User: The target is a bacterial XRE family transcriptional regulator: MTVMERFSIMLGMHSNREIIRTWGRQQLATDLGVPKERVRGWERWDSLPASYWRELLNKAPERNIDISGDLLIDIAARD
The starting binder is a nanobody: QVQLVESGGGLVQAGGSLRLSCAASGSIFDDSFMGWYRQAPGKQRELVAAILIDGLEFYADSVKGRFTISRDNAKNTVYLQMNSLKPGDTAVYYCNLNQQEGFRRIRYWGQGTQVTVSS

Predicted starting complex, target first:
């Protein structure tokens, strides 16, 4: 992890894995209506499927989690 | 596999309009989004707009209110209506499809289409 990546994490979420960890696996599973094991898989593979993004963005303010569509797309498009 | 076919680029005067099209053939998953990126000479490729299969739309701040993304799911085709064009919109525009097969991320890019806005 580079110094700039560390600063990005300190200022906000930088990866799908960080979003999941900030949300909490159990809480995210409950909020999206999926098994916790699926969320664990998402965390392991640094993935957050686009079919869940609408619900994620709707619920994020309720959890005081600062994510946006731009962030989700940027993470998904990154190599 | 997915193939992306772009059309609609060209030369236009400032204040004018263009409509880009991108037709995707092949298997498109629910865990996908399509969109448009652009790259001007000497600059990094940047997101312009994206749309999910359920119709959720995203726009870069620089194009909000001027550009509209839409999709026709029956044709797997995405459109970018570009209005009130400015010289700063001059770039190669690339259609993009991002999807997941299981946990594997798969990206497809079109060949790019030139948009040139003269002052």
């Amino acid at each position: 992890m580079t110094v700039m990546e560390r600063f990005s994490i300190m200022l906000g979420m930088h990866s799908n894995r960080e979003i999941i960890r900030t949300w909490g696996r159990q809480q995210l599973a409950t909020d999206l209506g999926v098994p916790k094991e699926r969320v664990r898989g998402w965390e392991r593979w640094d993935s957050l499927p686009a079919s869940y993004w609408r619900e994620l963005l709707n619920k994020a303010p309720e959890r005081n989690i600062d994510i946006s569509g731009d962030l989700l797309i940027d993470i998904a498009a990154r190599d | 596999q997915v193939q992306l076919v772009e059309s609609g680029g060209g030369l236009v005067q400032a204040g004018g309009s263009l409509r880009l099209s991108c037709a995707a053939s092949g298997s498109i998953f629910d865990d996908s989004f399509m969109g448009w990126y652009r790259q001007a000479p000497g600059k990094q490729r940047e997101l312009v707009a994206a749309i999910l299969i359920d119709g959720l739309e995203f726009y870069a701040d620089s194009v909000k209110g001027r550009f509209t993304i839409s999709r026709d799911n029956a044709k797997n085709t995405v459109y970018l209506q570009m209005n009130s064009l400015k010289p700063g919109d001059t770039a190669v525009y690339y259609c993009n499809l991002n999807q997941q097969e299981g946990f594997r991320r798969i990206r497809y890019w079109g060949q790019g289409t030139q948009v040139t806005v003269s002052s």
Where do they meet?

Expert: The site is largely helical. The binder's Phe33, Leu47, Leu52 and Phe58 cover a hydrophobic patch around the target's Trp53 and Ile73, while CDR3 reaches the target's Trp42, Trp45 and C-terminal tail. All structures and outcomes here are computed, not measured. Numbering is sequential along each chain rather than by an antibody scheme, and the parent is the best design so far.

User: For binding, is the Asn98 to Leu variant an upgrade or a downgrade?

Expert: A large predicted downgrade. Asn98, in CDR3, only grazes the target's Ala76 and Ala77. With leucine the binder cannot be placed reliably, so there are no new contacts to read. A branched, greasy side chain may fit poorly here.

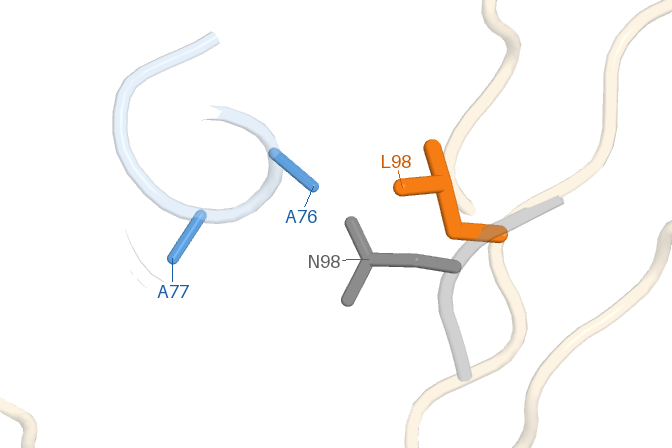
Asn98 to Leu near the target's Ala76 and Ala77, with the old side chain gray, the new one orange and target residues blue. The close-ups each come from a single predicted structure, whose polar contacts are dashed; the text goes by what most predictions agree on, which may be fewer bonds.

User: Does the Phe103 to Pro variant still hold onto the target as well as before?

Expert: Yes, about as well in the prediction, and the parent stays. This CDR3 ring lies against the target's Gly41, Trp42 and Trp45. Proline keeps only Trp45, which suggests the full aromatic contact is dispensable.

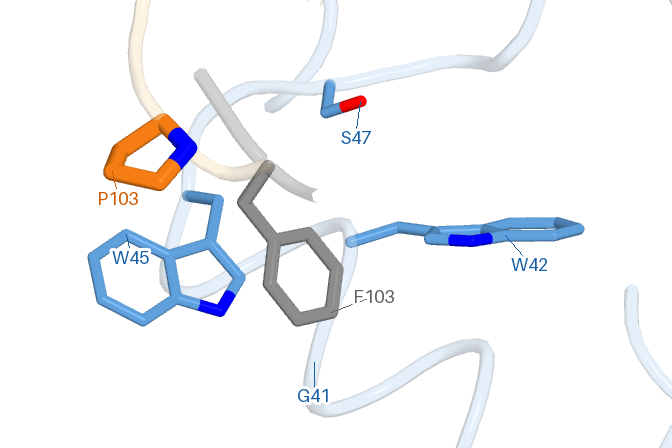
Phe103 to Pro beside the target's Gly41, Trp42 and Trp45.

User: Real talk, is Tyr59 to His bad news for binding?

Expert: No, the predicted news is neutral, and the mutation is not kept. Either ring at this CDR2 position merely brushes the target's Asp70, so there seems little to gain or lose.

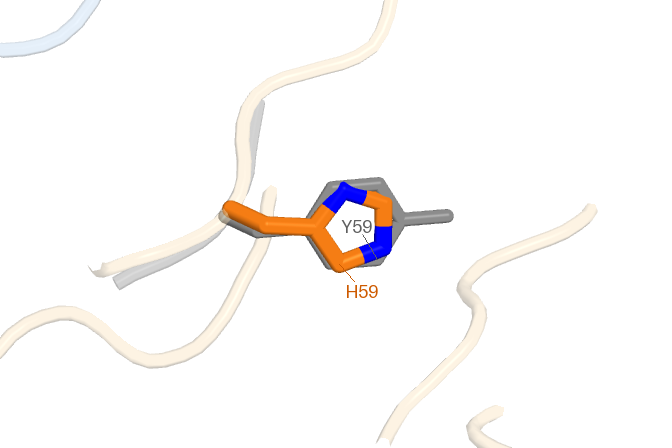
Tyr59 to His, with no target residue near enough to show.

User: Is Asp54 to Ser with Phe103 to Asn an upgrade or a downgrade?

Expert: A large predicted downgrade, with no dependable model of the complex. In the parent, CDR2's Asp54 forms a salt bridge with the target's Arg54, and Phe103 rests on two target tryptophans. The variant removes both a charge and a nonpolar surface, so either could contribute.

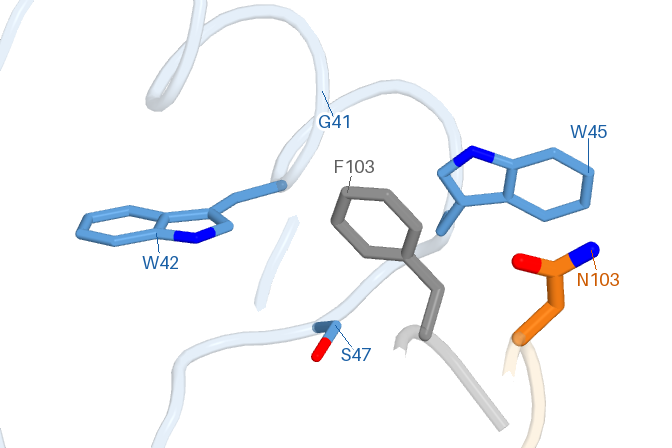
Phe103 to Asn beside the target's Gly41, Trp42 and Trp45.

User: With Asp54 to Ser alone, does the binder hold on as well as the parent?

Expert: No, it is predicted to hold on less well. The backbone hydrogen bond to the target's Arg54 survives, but neutral serine cannot form the salt bridge. The drop is smaller than with both mutations, suggesting that polar Asn103 adds a cost of its own.

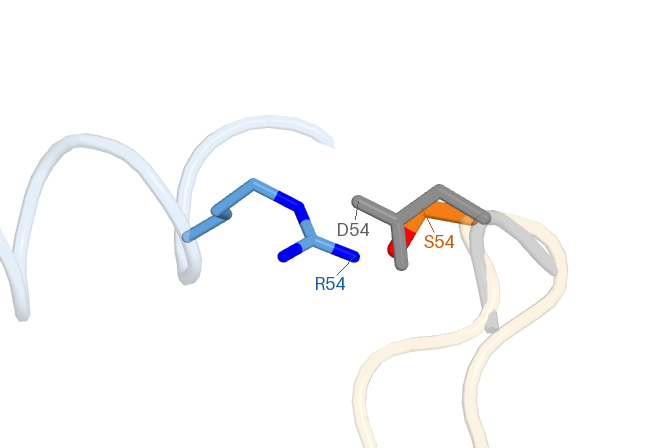
Asp54 to Ser next to the target's Arg54.

User: Is Arg105 to Tyr bad news for binding?

Expert: Yes, predicted binding suffers. Arg105 in CDR3 only skims the target, whereas tyrosine hydrogen-bonds to the backbone of the target's Leu48 and Ala50 and leans on Ala76. However, the binder's Asp31 loses its contact with the target's Pro49 and its bond to the Ser51 backbone. The ring may win its contacts at a neighbour's expense.

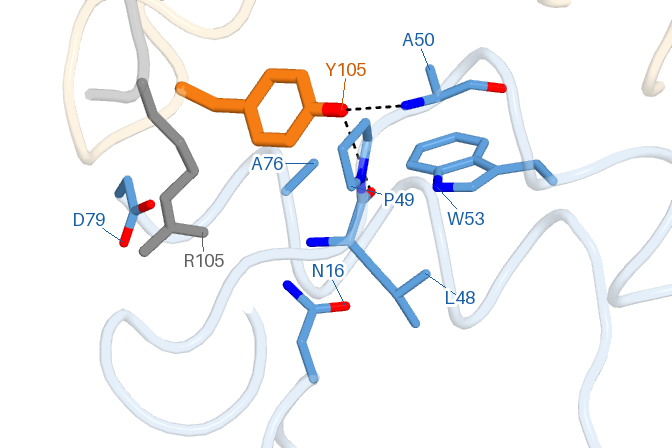
Arg105 to Tyr among the target's Leu48, Pro49, Ala50 and Ala76.

User: Is Asp54 to Asn an upgrade or a downgrade?

Expert: A predicted downgrade. Asparagine has nearly the shape of aspartate and keeps the backbone hydrogen bond to the target's Arg54, but the salt bridge goes. As with serine, the binder's Asp31 also loses a hydrogen bond. Two neutral replacements faring alike point to the negative charge as what matters.

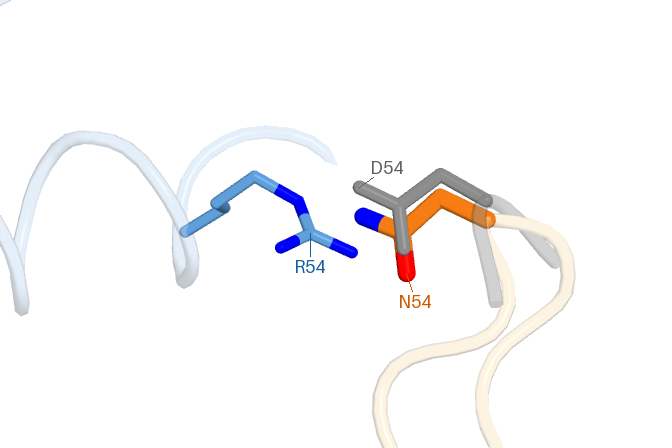
Asp54 to Asn next to the target's Arg54.

User: Does a variant with Phe58 to Pro and Tyr59 to Phe hold on as well?

Expert: No, its modelled hold is weaker. Phe58 in CDR2 covers the target's Leu57, Gly69 and Ile73. Proline trades Leu57 for Asp70, while binder position 59 stays peripheral. Contacts shift elsewhere too, with the binder's Leu56 leaving the target's Arg54. Proline may reach too little of the patch or distort the strand, though its effect is not isolated.

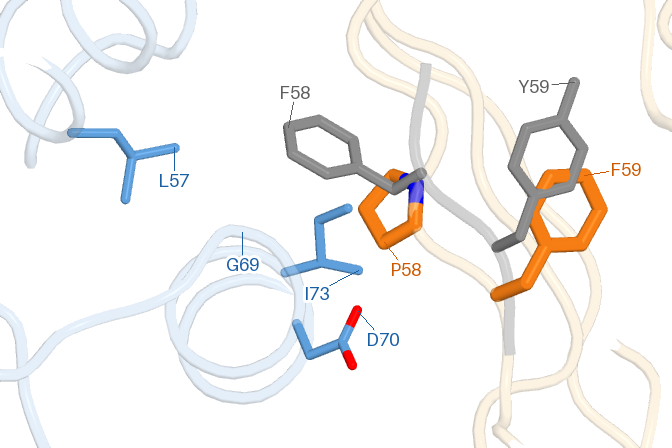
Phe58 to Pro and Tyr59 to Phe by the target's Leu57, Gly69, Asp70 and Ile73.

User: Is Ser32 to Asn with Arg107 to Asn bad news?

Expert: No, good news: predicted binding rises, and this variant becomes the parent. In CDR3, Asn107 keeps arginine's hydrogen bonds to the backbone of the target's Ala76 and Ala77, drops the one to Arg78, and replaces the Asp79 salt bridge with a hydrogen bond. In CDR1, position 32 goes from a faint touch to no stable contact, while the neighbouring Asp31 settles against the target's Ser51. A positive charge at 107 appears unnecessary, but the contacts do not reveal which mutation helps.

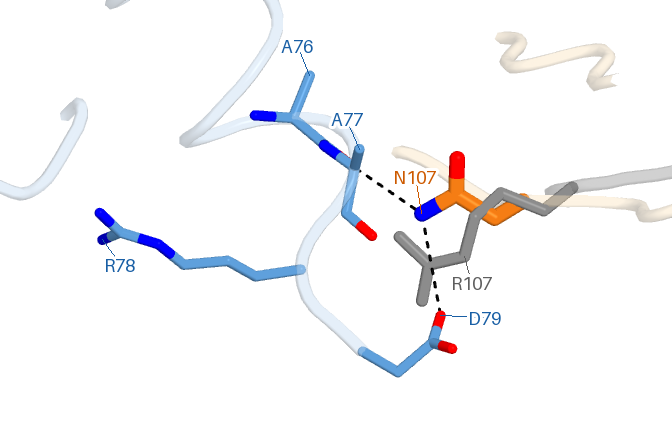
Arg107 to Asn along the target's Ala76, Ala77, Arg78 and Asp79.

User: Is Asn98 to Ser with Arg105 to Ser an upgrade or a downgrade?

Expert: A predicted upgrade, and both mutations carry forward. Neither serine does much directly, and position 98 even gives up the hydrogen bond it makes in the parent to the target's Ala76 backbone. The gains are in the framework, where Tyr37 bonds to the target's Asp74 and Leu47 meets the target's Asp70. Smaller CDR3 side chains may let the binder sit closer, though neither earns the credit alone.

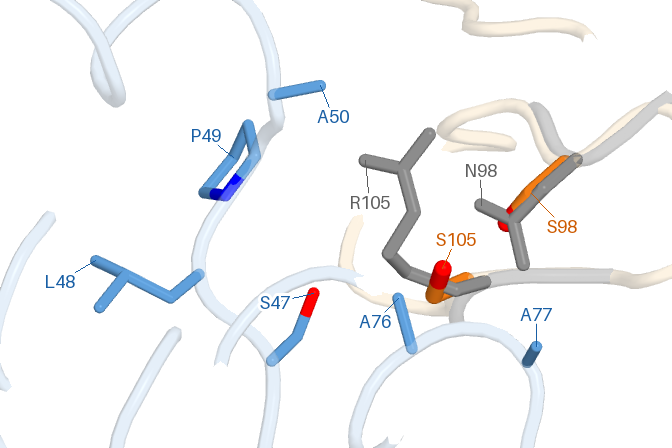
Asn98 to Ser and Arg105 to Ser near the target's Ser47, Pro49, Ala76 and Ala77.

User: With Gln100 to Met and Ile106 to Val, does it still hold on as well?

Expert: Yes, about as well by prediction, so the parent is unchanged. Gln100 in CDR3 hydrogen-bonds to the target's Ser47 and rests on Pro49. Methionine lies against both, perhaps offsetting the lost bond. Neither residue at 106 engages the target consistently.

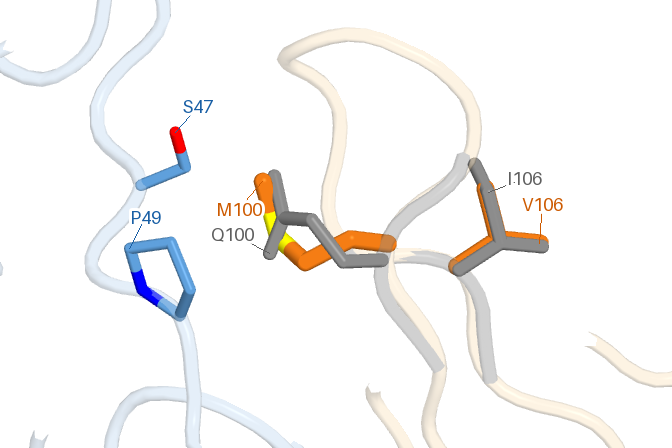
Gln100 to Met and Ile106 to Val with the target's Ser47 and Pro49.

User: Real talk, is the binder's Ala50 to Met bad news?

Expert: Yes, predicted binding suffers badly. This CDR2 alanine already sits against the target's Ile73, and methionine finds no additional partner. The contacts alone do not explain the drop, but a long side chain may crowd a space suited to a methyl group.

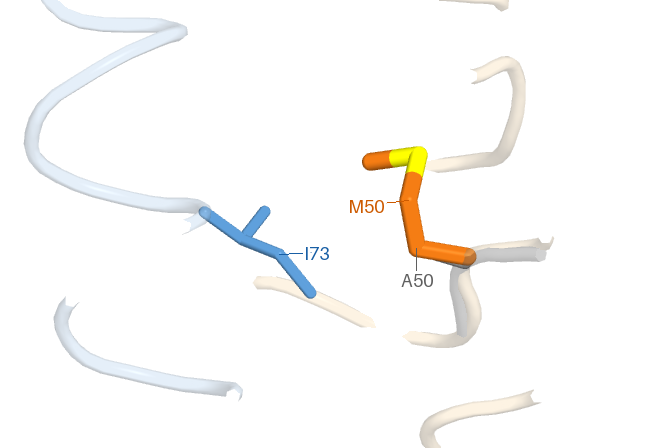
The binder's Ala50 to Met against the target's Ile73.

User: Is Gln100 to Tyr an upgrade or a downgrade?

Expert: A predicted upgrade, and the new parent. Tyrosine gives up the hydrogen bond to the target's Ser47 and lies across its Pro49 and Ala50. Aromatic rings stack well on proline, which plausibly explains the gain from this single mutation. The rest of CDR3 adjusts, with Phe103 reaching the target's Arg38 and Arg104 leaving the target's Trp45.

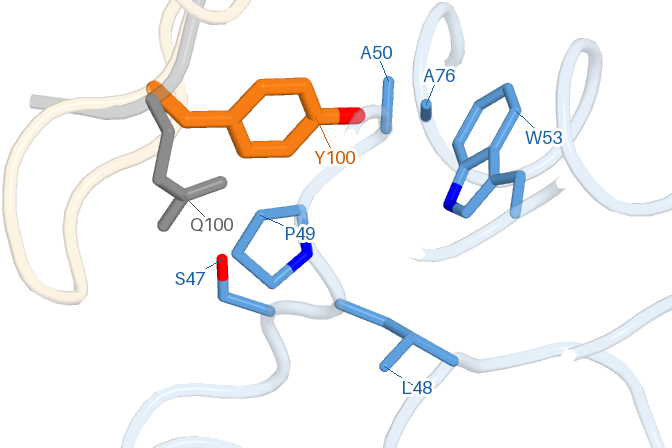
Gln100 to Tyr by the target's Ser47, Pro49 and Ala50.

User: Does a variant with Phe33 to Tyr and Tyr100 to Met hold on as well?

Expert: No, it is expected to hold on far less well. Tyr33 in CDR1 meets the same target residues as phenylalanine, Trp53, Ile73 and Ala76, but brings a hydroxyl to that greasy patch, where burial could be costly. Met100 exchanges the target's Ala50 for Ser47 and removes the ring from Pro49. The binder's Tyr37 also loses its bond to the target's Asp74. Both mutations may share the blame.

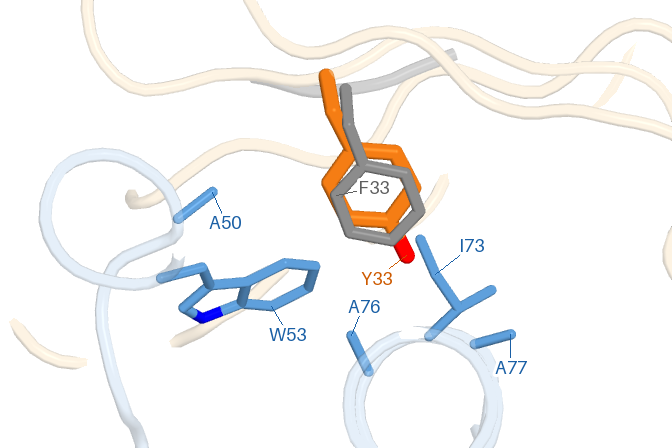
Phe33 to Tyr among the target's Trp53, Ile73 and Ala76.

User: Is Phe58 to Met with Ser105 to Gly bad news?

Expert: Yes, computed binding falls. Methionine retains the target's Gly69 and Ile73 but misses Leu57, just as proline does. Position 105 has only a glancing contact with the target's Ser47 either way. The missing ring is a likely cause, although glycine could also loosen CDR3.

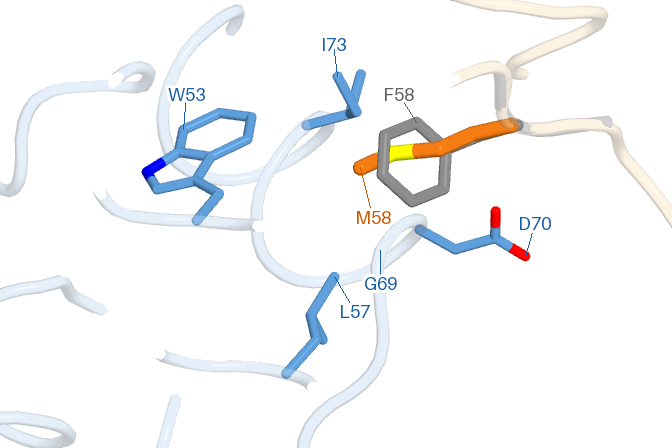
Phe58 to Met by the target's Leu57, Gly69 and Ile73.

User: Is Leu56 to Tyr with Asn107 to Leu an upgrade or a downgrade?

Expert: A predicted downgrade. In CDR2, tyrosine rests on the target's Arg54 as Leu56 does. Leu107 touches the target's Ala77 and Asp79, but its side chain cannot make asparagine's hydrogen bonds to the Ala76 and Ala77 backbone. That is the clearest loss, though a cost from Tyr56 remains possible.

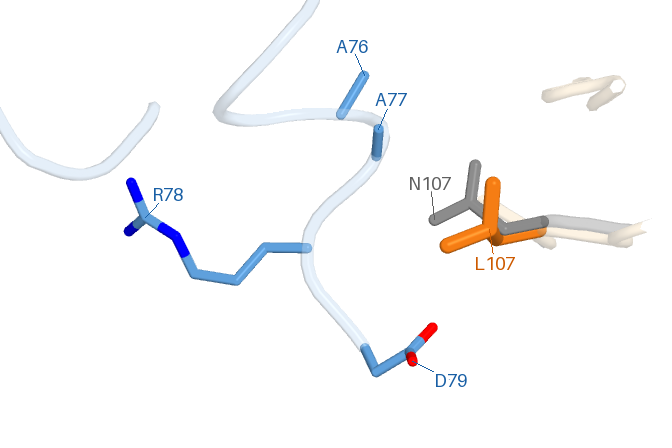
Asn107 to Leu along the target's Ala76, Ala77 and Asp79.

User: With Tyr100 to Met and Asn107 to Asp, does it hold on as well as before?

Expert: No, its predicted hold is much weaker. Met100 again trades the target's Ala50 for Ser47, and Asp107 loses the bonds to the target's Ala76 and Ala77 backbone. Aspartate cannot donate hydrogen bonds to carbonyls and may be repelled by the target's Asp79. How the loss divides between the mutations is unresolved.

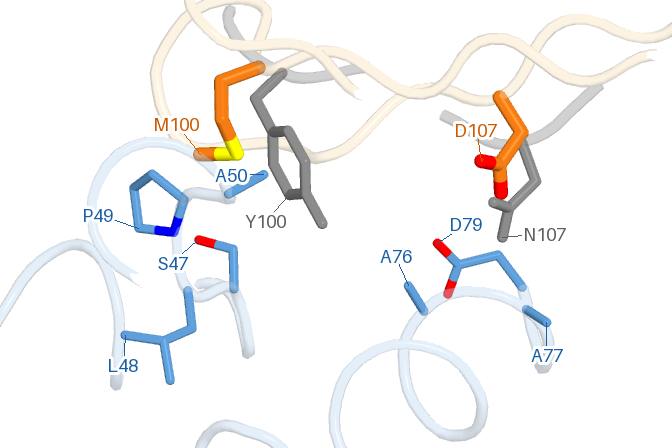
Tyr100 to Met and Asn107 to Asp with the target's Pro49, Ala50, Ala76, Ala77 and Asp79.

User: Which design comes out best overall?

Expert: The one carrying Ser32 to Asn, Asn98 to Ser, Gln100 to Tyr, Arg105 to Ser and Arg107 to Asn: QVQLVESGGGLVQAGGSLRLSCAASGSIFDDNFMGWYRQAPGKQRELVAAILIDGLEFYADSVKGRFTISRDNAKNTVYLQMNSLKPGDTAVYYCNLSQYEGFRSINYWGQGTQVTVSS
It is predicted to bind far better than the starting nanobody, and its interface is modelled with confidence.

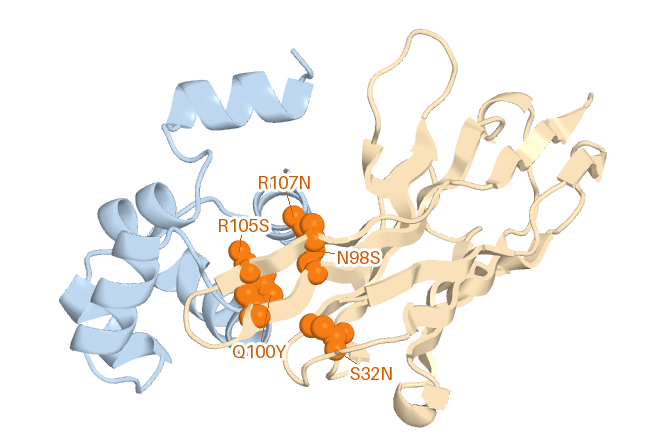
The whole final complex, with the target pale blue, the binder pale orange and side chains that differ from the start as orange spheres.

User: So what does this target want from a binder?

Expert: The predictions favor a close hydrophobic fit over the target's Trp53, Leu57 and Ile73, with phenylalanines at binder positions 33 and 58 and a small alanine at 50. They also favor tyrosine at 100, over the target's Pro49 and Ala50. Around that core, they prefer a negative charge at 54 facing the target's Arg54, and a hydrogen-bond donor such as asparagine at 107 for the target's Ala76 and Ala77 backbone. The binder's Asp31 and Tyr37 add hydrogen bonds, though no variant tests them. Small serines at 98 and 105 do well together, and 103 accepts phenylalanine or proline.

The predictions argue against leucine at 98, methionine at 50, tyrosine at 105 and a neutral residue at 54. With less certainty, since the evidence comes from paired mutations, they also discourage a hydroxyl at 33, losing the aromatic ring at 58, asparagine at 103, and leucine or aspartate at 107.